A helical minibinder against a DUF2190 family protein

The starting design is a 72-residue minibinder with three helices, set against loops of a DUF2190 family protein from Bacillota. Every structure and binding outcome described here comes from computational prediction, not from measurement.

Target sequence: MLNNPQTSYVQRGESIDFKNNGASDIKSDSVVSLGTRIGISGCDIPVGAVGSVHVIGVYNLPAVNTEAFTVGQAVYWKDNALTATETGAIPAGWVVEAKATAGTRAKVKIG

Starting binder sequence: SIVARLSPKEQDLFNKFMKSFNKELAALGSRRARRAAIEESLSNLSEKYEETKDPDERLGVLARMQGVRANQ

Computed backbone of the complex, before any changes:
């Protein structure tokens, strides 16, 4: 006898509904921590409210200006910037276009 | 020297930056490409300097600009 857990479709999943249980309002187009990954807020999300967060896509994000990134390189979110250093940072995704060392932004595929 | 005046934090960032930048330059196949990378790096660092308010961080950016110029 096998127990086959049932599943069902909910949504396409490029965005999710996110409840802001934090201490401050989230402004639109902000990086949102989901613990082990990041999302990008699609709207302002006041404390206690539910809003849309993008979880799949290529986004232009702030990056440290001390590290070069190459295409396919895994990058992490810490101190409001992308870094190649995993320690103490949240997985963000991978780089889709090379970033020069002194550059301040990088294009990252999340999700 | 500017580097000698940096805080420990900014000296660490300087060392990381120079390691990454020198590696970036070494991967370029021509003098023209390396010169263009130096010019772009100086432009980006100059913009960072103008945006940076903290005196310690500003000094760090100046140190990195000087390090890049040494490759010209």
């Amino acid at each position: 006898m096998l127990n086959n857990p049932q599943t069902s479709y909910v949504q396409r999943g490029e965005s999710i509904d996110f409840k802001n249980n934090g201490a401050s309002d989230i402004k639109s187009d902000s990086v949102v921590s989901l613990g082990t990954r990041i999302g990008i807020s699609g709207c302002d999300i006041p404390v206690g409210a539910v809003g849309s967060v993008h979880v799949i896509g290529v986004y232009n994000l702030p990056a440290v200006n001390t590290e070069a990134f190459t295409v396919g390189q895994a990058v992490y979110w810490k101190d409001n910037a992308l870094t190649a250093t995993e320690t103490g940072a949240i997985p963000a995704g991978w780089v889709v276009e090379a970033k020069a060392t002194a550059g301040t932004r990088a294009k990252v595929k999340i999700g | 020297s500017i580097v000698a005046r940096l805080s420990p934090k900014e000296q660490d960032l300087f060392n990381k930056f120079m390691k990454s930048f020198n590696k970036e330059l070494a991967a370029l196949g021509s003098r023209r490409a390396r010169r263009a990378a130096i010019e772009e790096s100086l432009s980006n660092l100059s913009e960072k300097y103008e945006e940076t308010k903290d005196p310690d961080e500003r000094l760090g950016v100046l140190a990195r600009m000087q390090g890049v110029r040494a490759n010209q």

The site is formed mainly by two stretches of the target, N65 to A68 and K99 to T104. From the binder's first helix, L13 rests on target T66, F17 spans T66, T101 and A102, and F21 lies against T101. Binder S20 and E24 both hydrogen-bond to that same T101. The second helix brings N44 and L45 up to target A102 and K48 to N65, while R64 in the third helix leans on T66. Each variant is made from the best design so far, the parent, and compared with it. All replacements are in the binder.

The first variant combines F17->L with E24->Y and comes out far behind in the prediction. It has no reliable placement on the target. Leucine lacks the ring that spans the two loops, and tyrosine puts a bulky phenol where glutamate hydrogen-bonds to target T101, so either could be responsible.

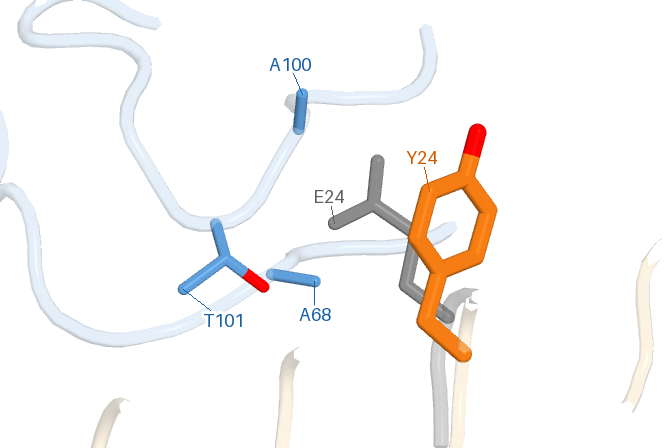
E24->Y overlaid on the parent's pose, with the old side chain gray, the new one orange, and target A68, A100 and T101 blue. The close-ups each come from a single predicted structure, whose polar contacts are dashed; the discussion ignores those that don't recur across predictions.

F21->N, in the first helix, is predicted to bind much more weakly. The phenyl ring that lies against target T101 gives way to a small polar amide, and the docking becomes uncertain. Lost nonpolar cover may matter, as may asparagine's poor fit to a helix.

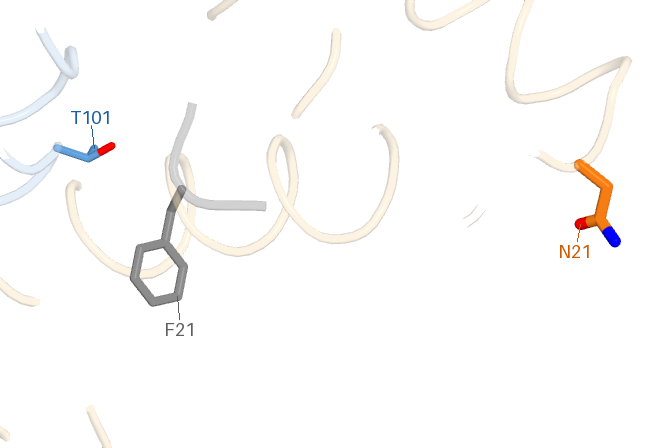
F21->N overlaid on the parent's pose beside target T101.

Pairing E24->Q with E51->K gives a large predicted loss. No dependable complex emerges. In the parent, E24 engages target A100 and T101, while E51 in the second helix has no stable partner on the target. That makes position 24 the likelier cause, although both replacements make the binder more positive.

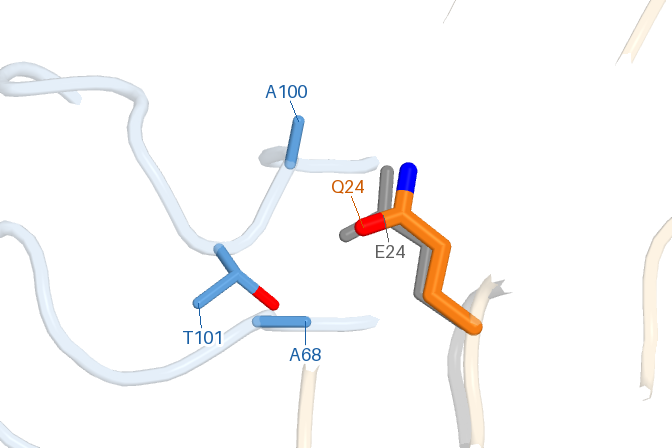
E24->Q overlaid on the parent's pose near target A68, A100 and T101.

With S20->T, the design falls far behind in the prediction. Serine sits between the target's loops, hydrogen-bonding to the A68 backbone and to T101. Threonine keeps the hydroxyl, yet the binder has no settled position, which suggests there is little room for the added methyl group.

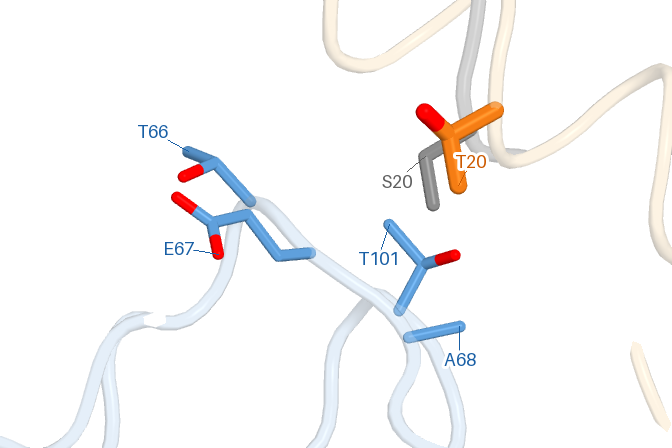
S20->T overlaid on the parent's pose among target T66, E67, A68 and T101.

S41->N, in the second helix, is predicted to bind much worse. The serine only grazes target A102, but with asparagine the binder cannot be placed with confidence. So slight a contact does not explain the size of the loss.

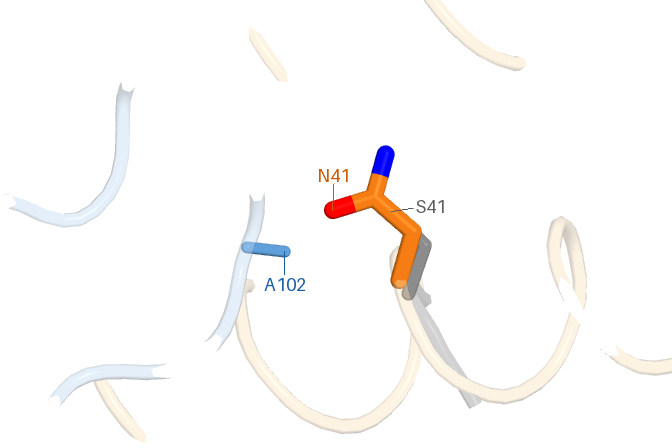
S41->N overlaid on the parent's pose next to target A102.

K48->Y brings a large predicted gain, and this variant becomes the parent. Lysine rests against target N65 from the second helix, whereas tyrosine only brushes it, so the contacts offer no direct explanation. A more rigid, uncharged side chain may simply suit this edge of the site.

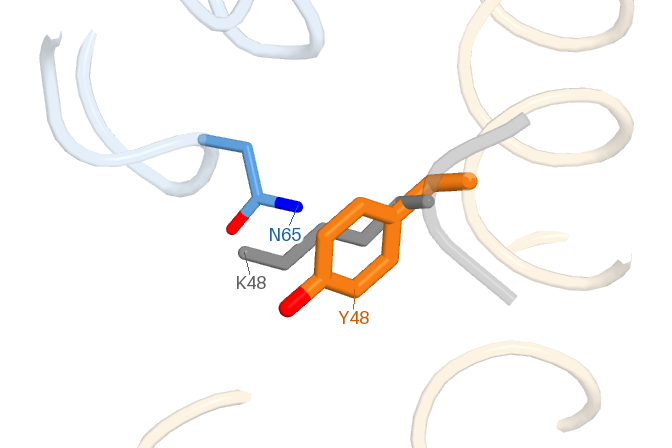
K48->Y beside target N65.

On the Y48 parent, E24->R is predicted to bind far more weakly. Glutamate can accept hydrogen bonds from both the backbone and the hydroxyl of target T101. Arginine is longer, positive and a donor, so it probably cannot reproduce that arrangement, and no convincing binding mode is found.

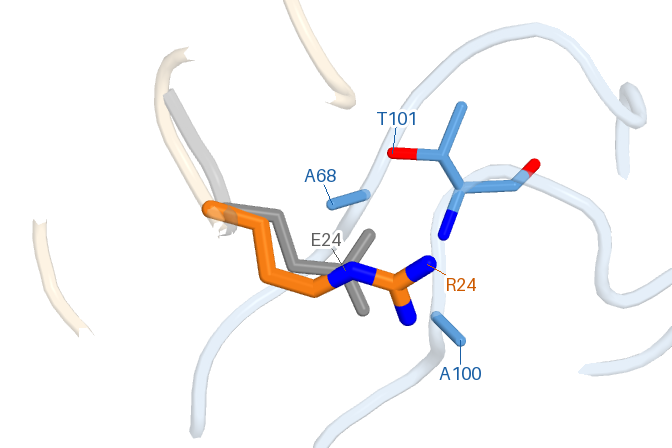
E24->R overlaid on the parent's pose near target A68, A100 and T101.

K16->R comes out behind in the prediction. In this parent, K16 of the first helix lies along target T66 and E67 and forms a salt bridge with E67. Arginine keeps the charge but loses the bridge and merely skims T66. Its broad, flat guanidinium seems to fit here less well than lysine's compact amine.

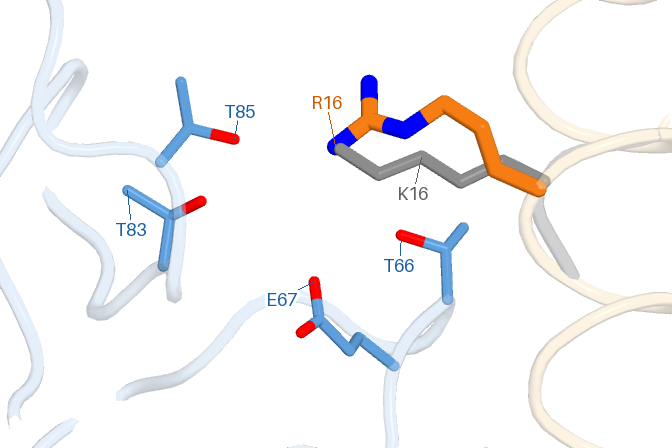
K16->R with target T66, E67, T83 and T85.

Making N15->Q together with K16->R also gives a predicted loss. Neither amide at position 15 holds a contact with the target. Arginine again forms no salt bridge and only grazes T66 and E67, much as it behaves alone.

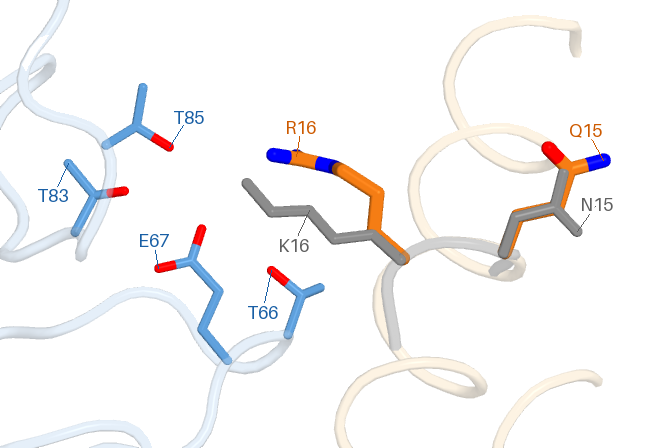
K16->R and N15->Q with target T66, E67, T83 and T85.

E24->Q on its own is predicted to bind much worse. Glutamine keeps the hydrogen bonds to target T101 but rests on A68 instead of A100, which binder E40 now meets. Meanwhile binder S20 loses both its hydrogen bond and its packing with T101. Exchanging a carboxylate for an amide of similar size appears enough to disturb the neighboring polar network.

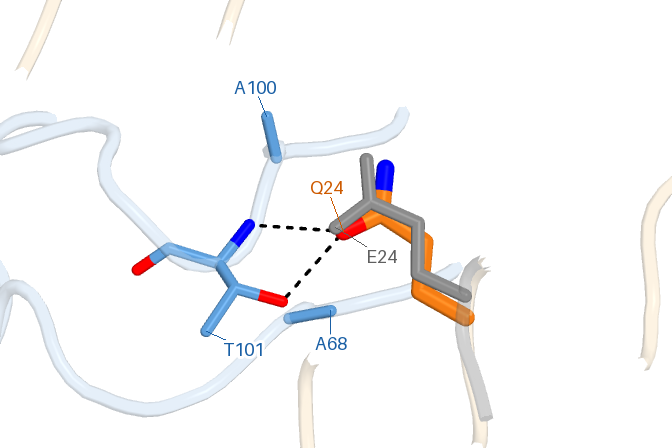
E24->Q with target A68, A100 and T101.

The F17->M variant lands far behind the parent in the prediction. Methionine still reaches target T66 and T101 but no longer A102. A flexible hydrophobic chain seems a poor substitute for a flat ring that covers the whole patch.

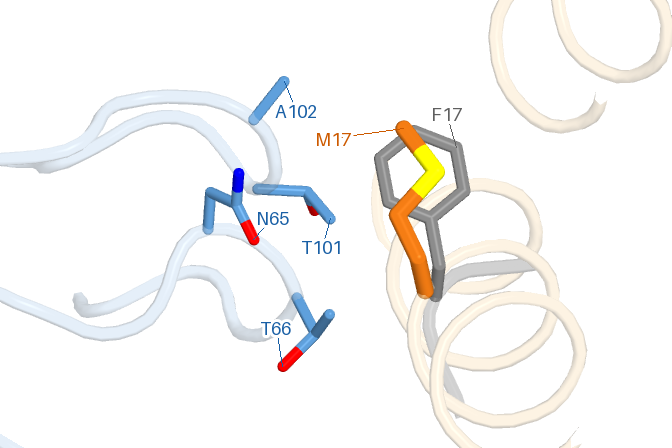
F17->M with target N65, T66, T101 and A102.

E40->Q leaves predicted binding about the same, and the parent is kept. This second-helix glutamate has only a glancing contact with target A100, and glutamine has no lasting one, consistent with a peripheral position whose charge matters little.

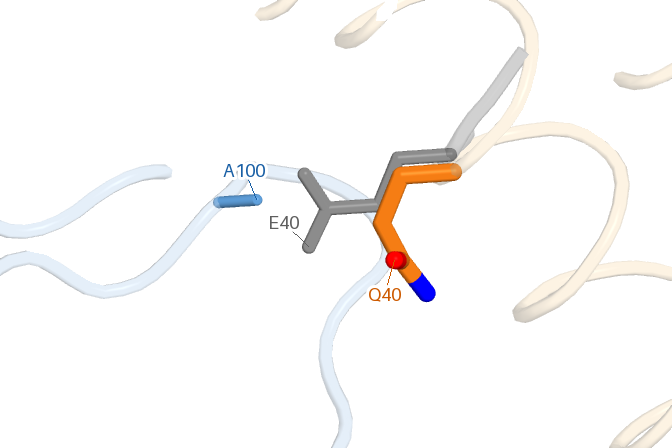
E40->Q near target A100.

A37->F and N44->D, both in the second helix, together come out ahead in the prediction and are carried forward with Y48. Phenylalanine just reaches target A100, which alanine does not, and aspartate sits against A102 as asparagine does. Elsewhere, binder E24 adds packing on target A68, while F21 loses its packing on T101. The helices may be settling slightly differently, but the gain cannot be assigned to either replacement alone.

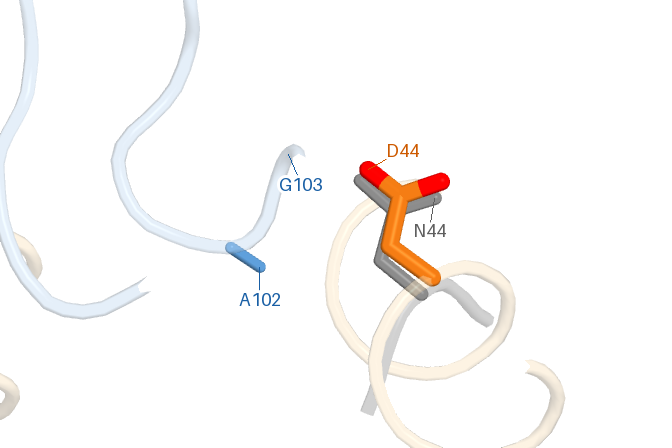
N44->D with target A102 and G103.

L62->E, in the third helix, is level with the new parent in the prediction and is not kept. Neither side chain steadily engages the target, which probably explains why a change from hydrophobic to charged is tolerated.

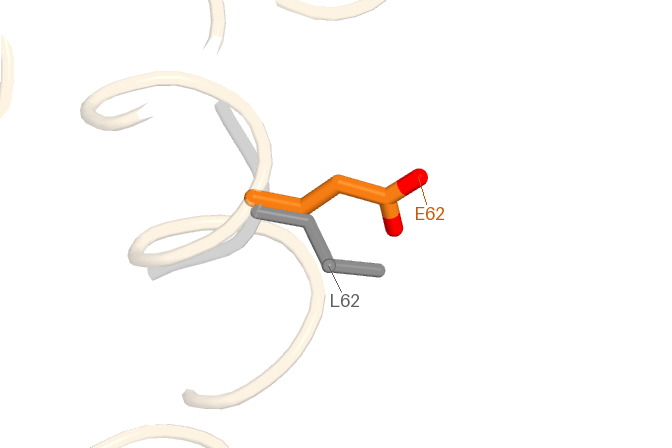
L62->E, with no target residue close enough to be drawn.

D44->N with Y48->K restores two starting residues and produces a large predicted loss. Position 44 stays against target A102 either way. In this parent Y48 lies on target T104, and lysine contacts both T104 and N65, so touching more of the target is no advantage in itself. The earlier single replacement at 48 points to the tyrosine as a likely factor, though D44 may contribute.

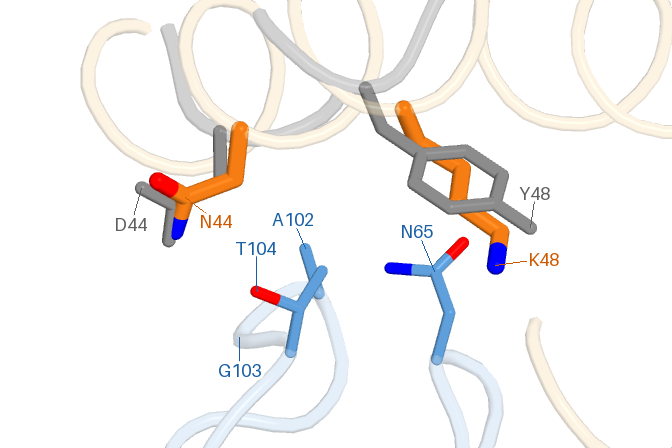
D44->N and Y48->K with target N65, A102, G103 and T104.

The variant carrying L13->E and K16->R is predicted to bind more weakly. Glutamate maintains leucine's packing against target T66, while arginine once more gives up the salt bridge to E67. Since K16->R is unfavorable alone, this says little about glutamate at 13.

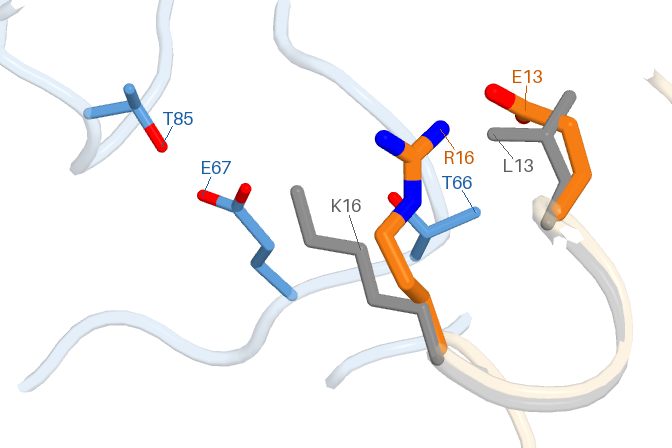
K16->R and L13->E with target T66, E67 and T85.

Combining F17->Q with S41->F puts the design far behind in the prediction. Its position on the target is no longer well defined. Glutamine removes the ring over target T66, T101 and A102, and phenylalanine adds bulk where serine just meets A102. Either could unseat the binder.

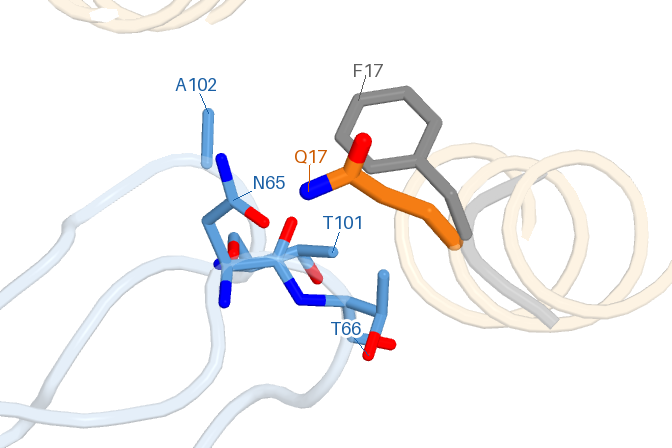
F17->Q overlaid on the parent's pose among target N65, T66, T101 and A102.

E24->Q with S41->Q is predicted to bind worse. Q24 retains the packing on target A68 and A100 and the hydrogen bonds to T101, while Q41 settles against A102 and hydrogen-bonds to its backbone. Those contacts do not account for a loss, though a neutral amide may make weaker hydrogen bonds than a carboxylate. The setback is smaller than with E24->Q alone, but the parent also differs, so Q41 cannot be credited.

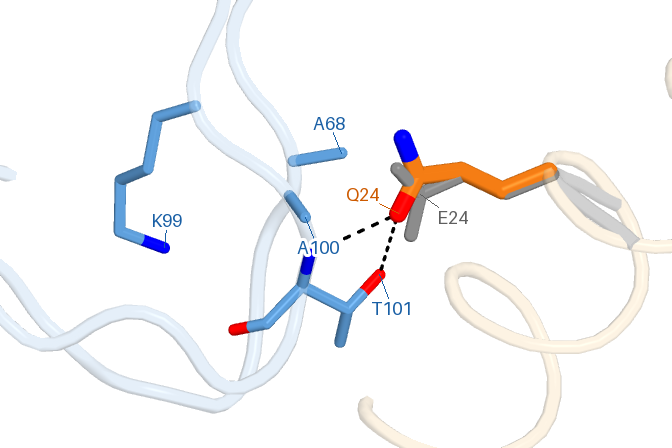
E24->Q with target A68, K99, A100 and T101.

The best design overall carries A37->F, N44->D and K48->Y. It is predicted to bind much more tightly than the starting design, and its interface is modelled with confidence.

Final binder sequence: SIVARLSPKEQDLFNKFMKSFNKELAALGSRRARRAFIEESLSDLSEYYEETKDPDERLGVLARMQGVRANQ

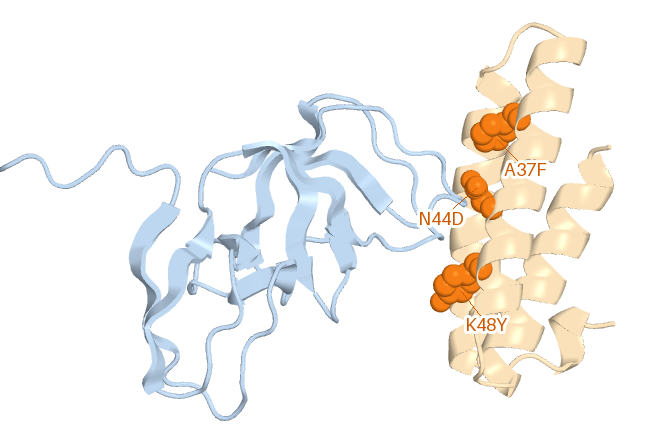
The final complex, with the target pale blue, the binder pale orange, and the side chains that differ from the start as orange spheres.

Against this target, the predictions favor a first helix closely matched to both loops. That means an aromatic F17 across target T66, T101 and A102, a small hydroxyl at S20 between the A68 backbone and T101, a carboxylate at E24 to hydrogen-bond with T101, and a lysine at 16 to pair with E67. Binder F21 is also best kept, although its packing on T101 does not persist. Around this center, binder L13 rests on target T66, L45 rests on A102, and R64 hydrogen-bonds to N65, though none of these is varied alone.

On the second helix, the predictions favor tyrosine over lysine at 48, where it ends up against target T104, and they favor F37 and D44 as a pair beside A100 and A102. Binder positions 40 and 62 tolerate the replacements tried. What they argue against is asparagine at 21 or 41, arginine at 24, and even conservative changes along the first helix: arginine at 16, methionine at 17, threonine at 20 or glutamine at 24.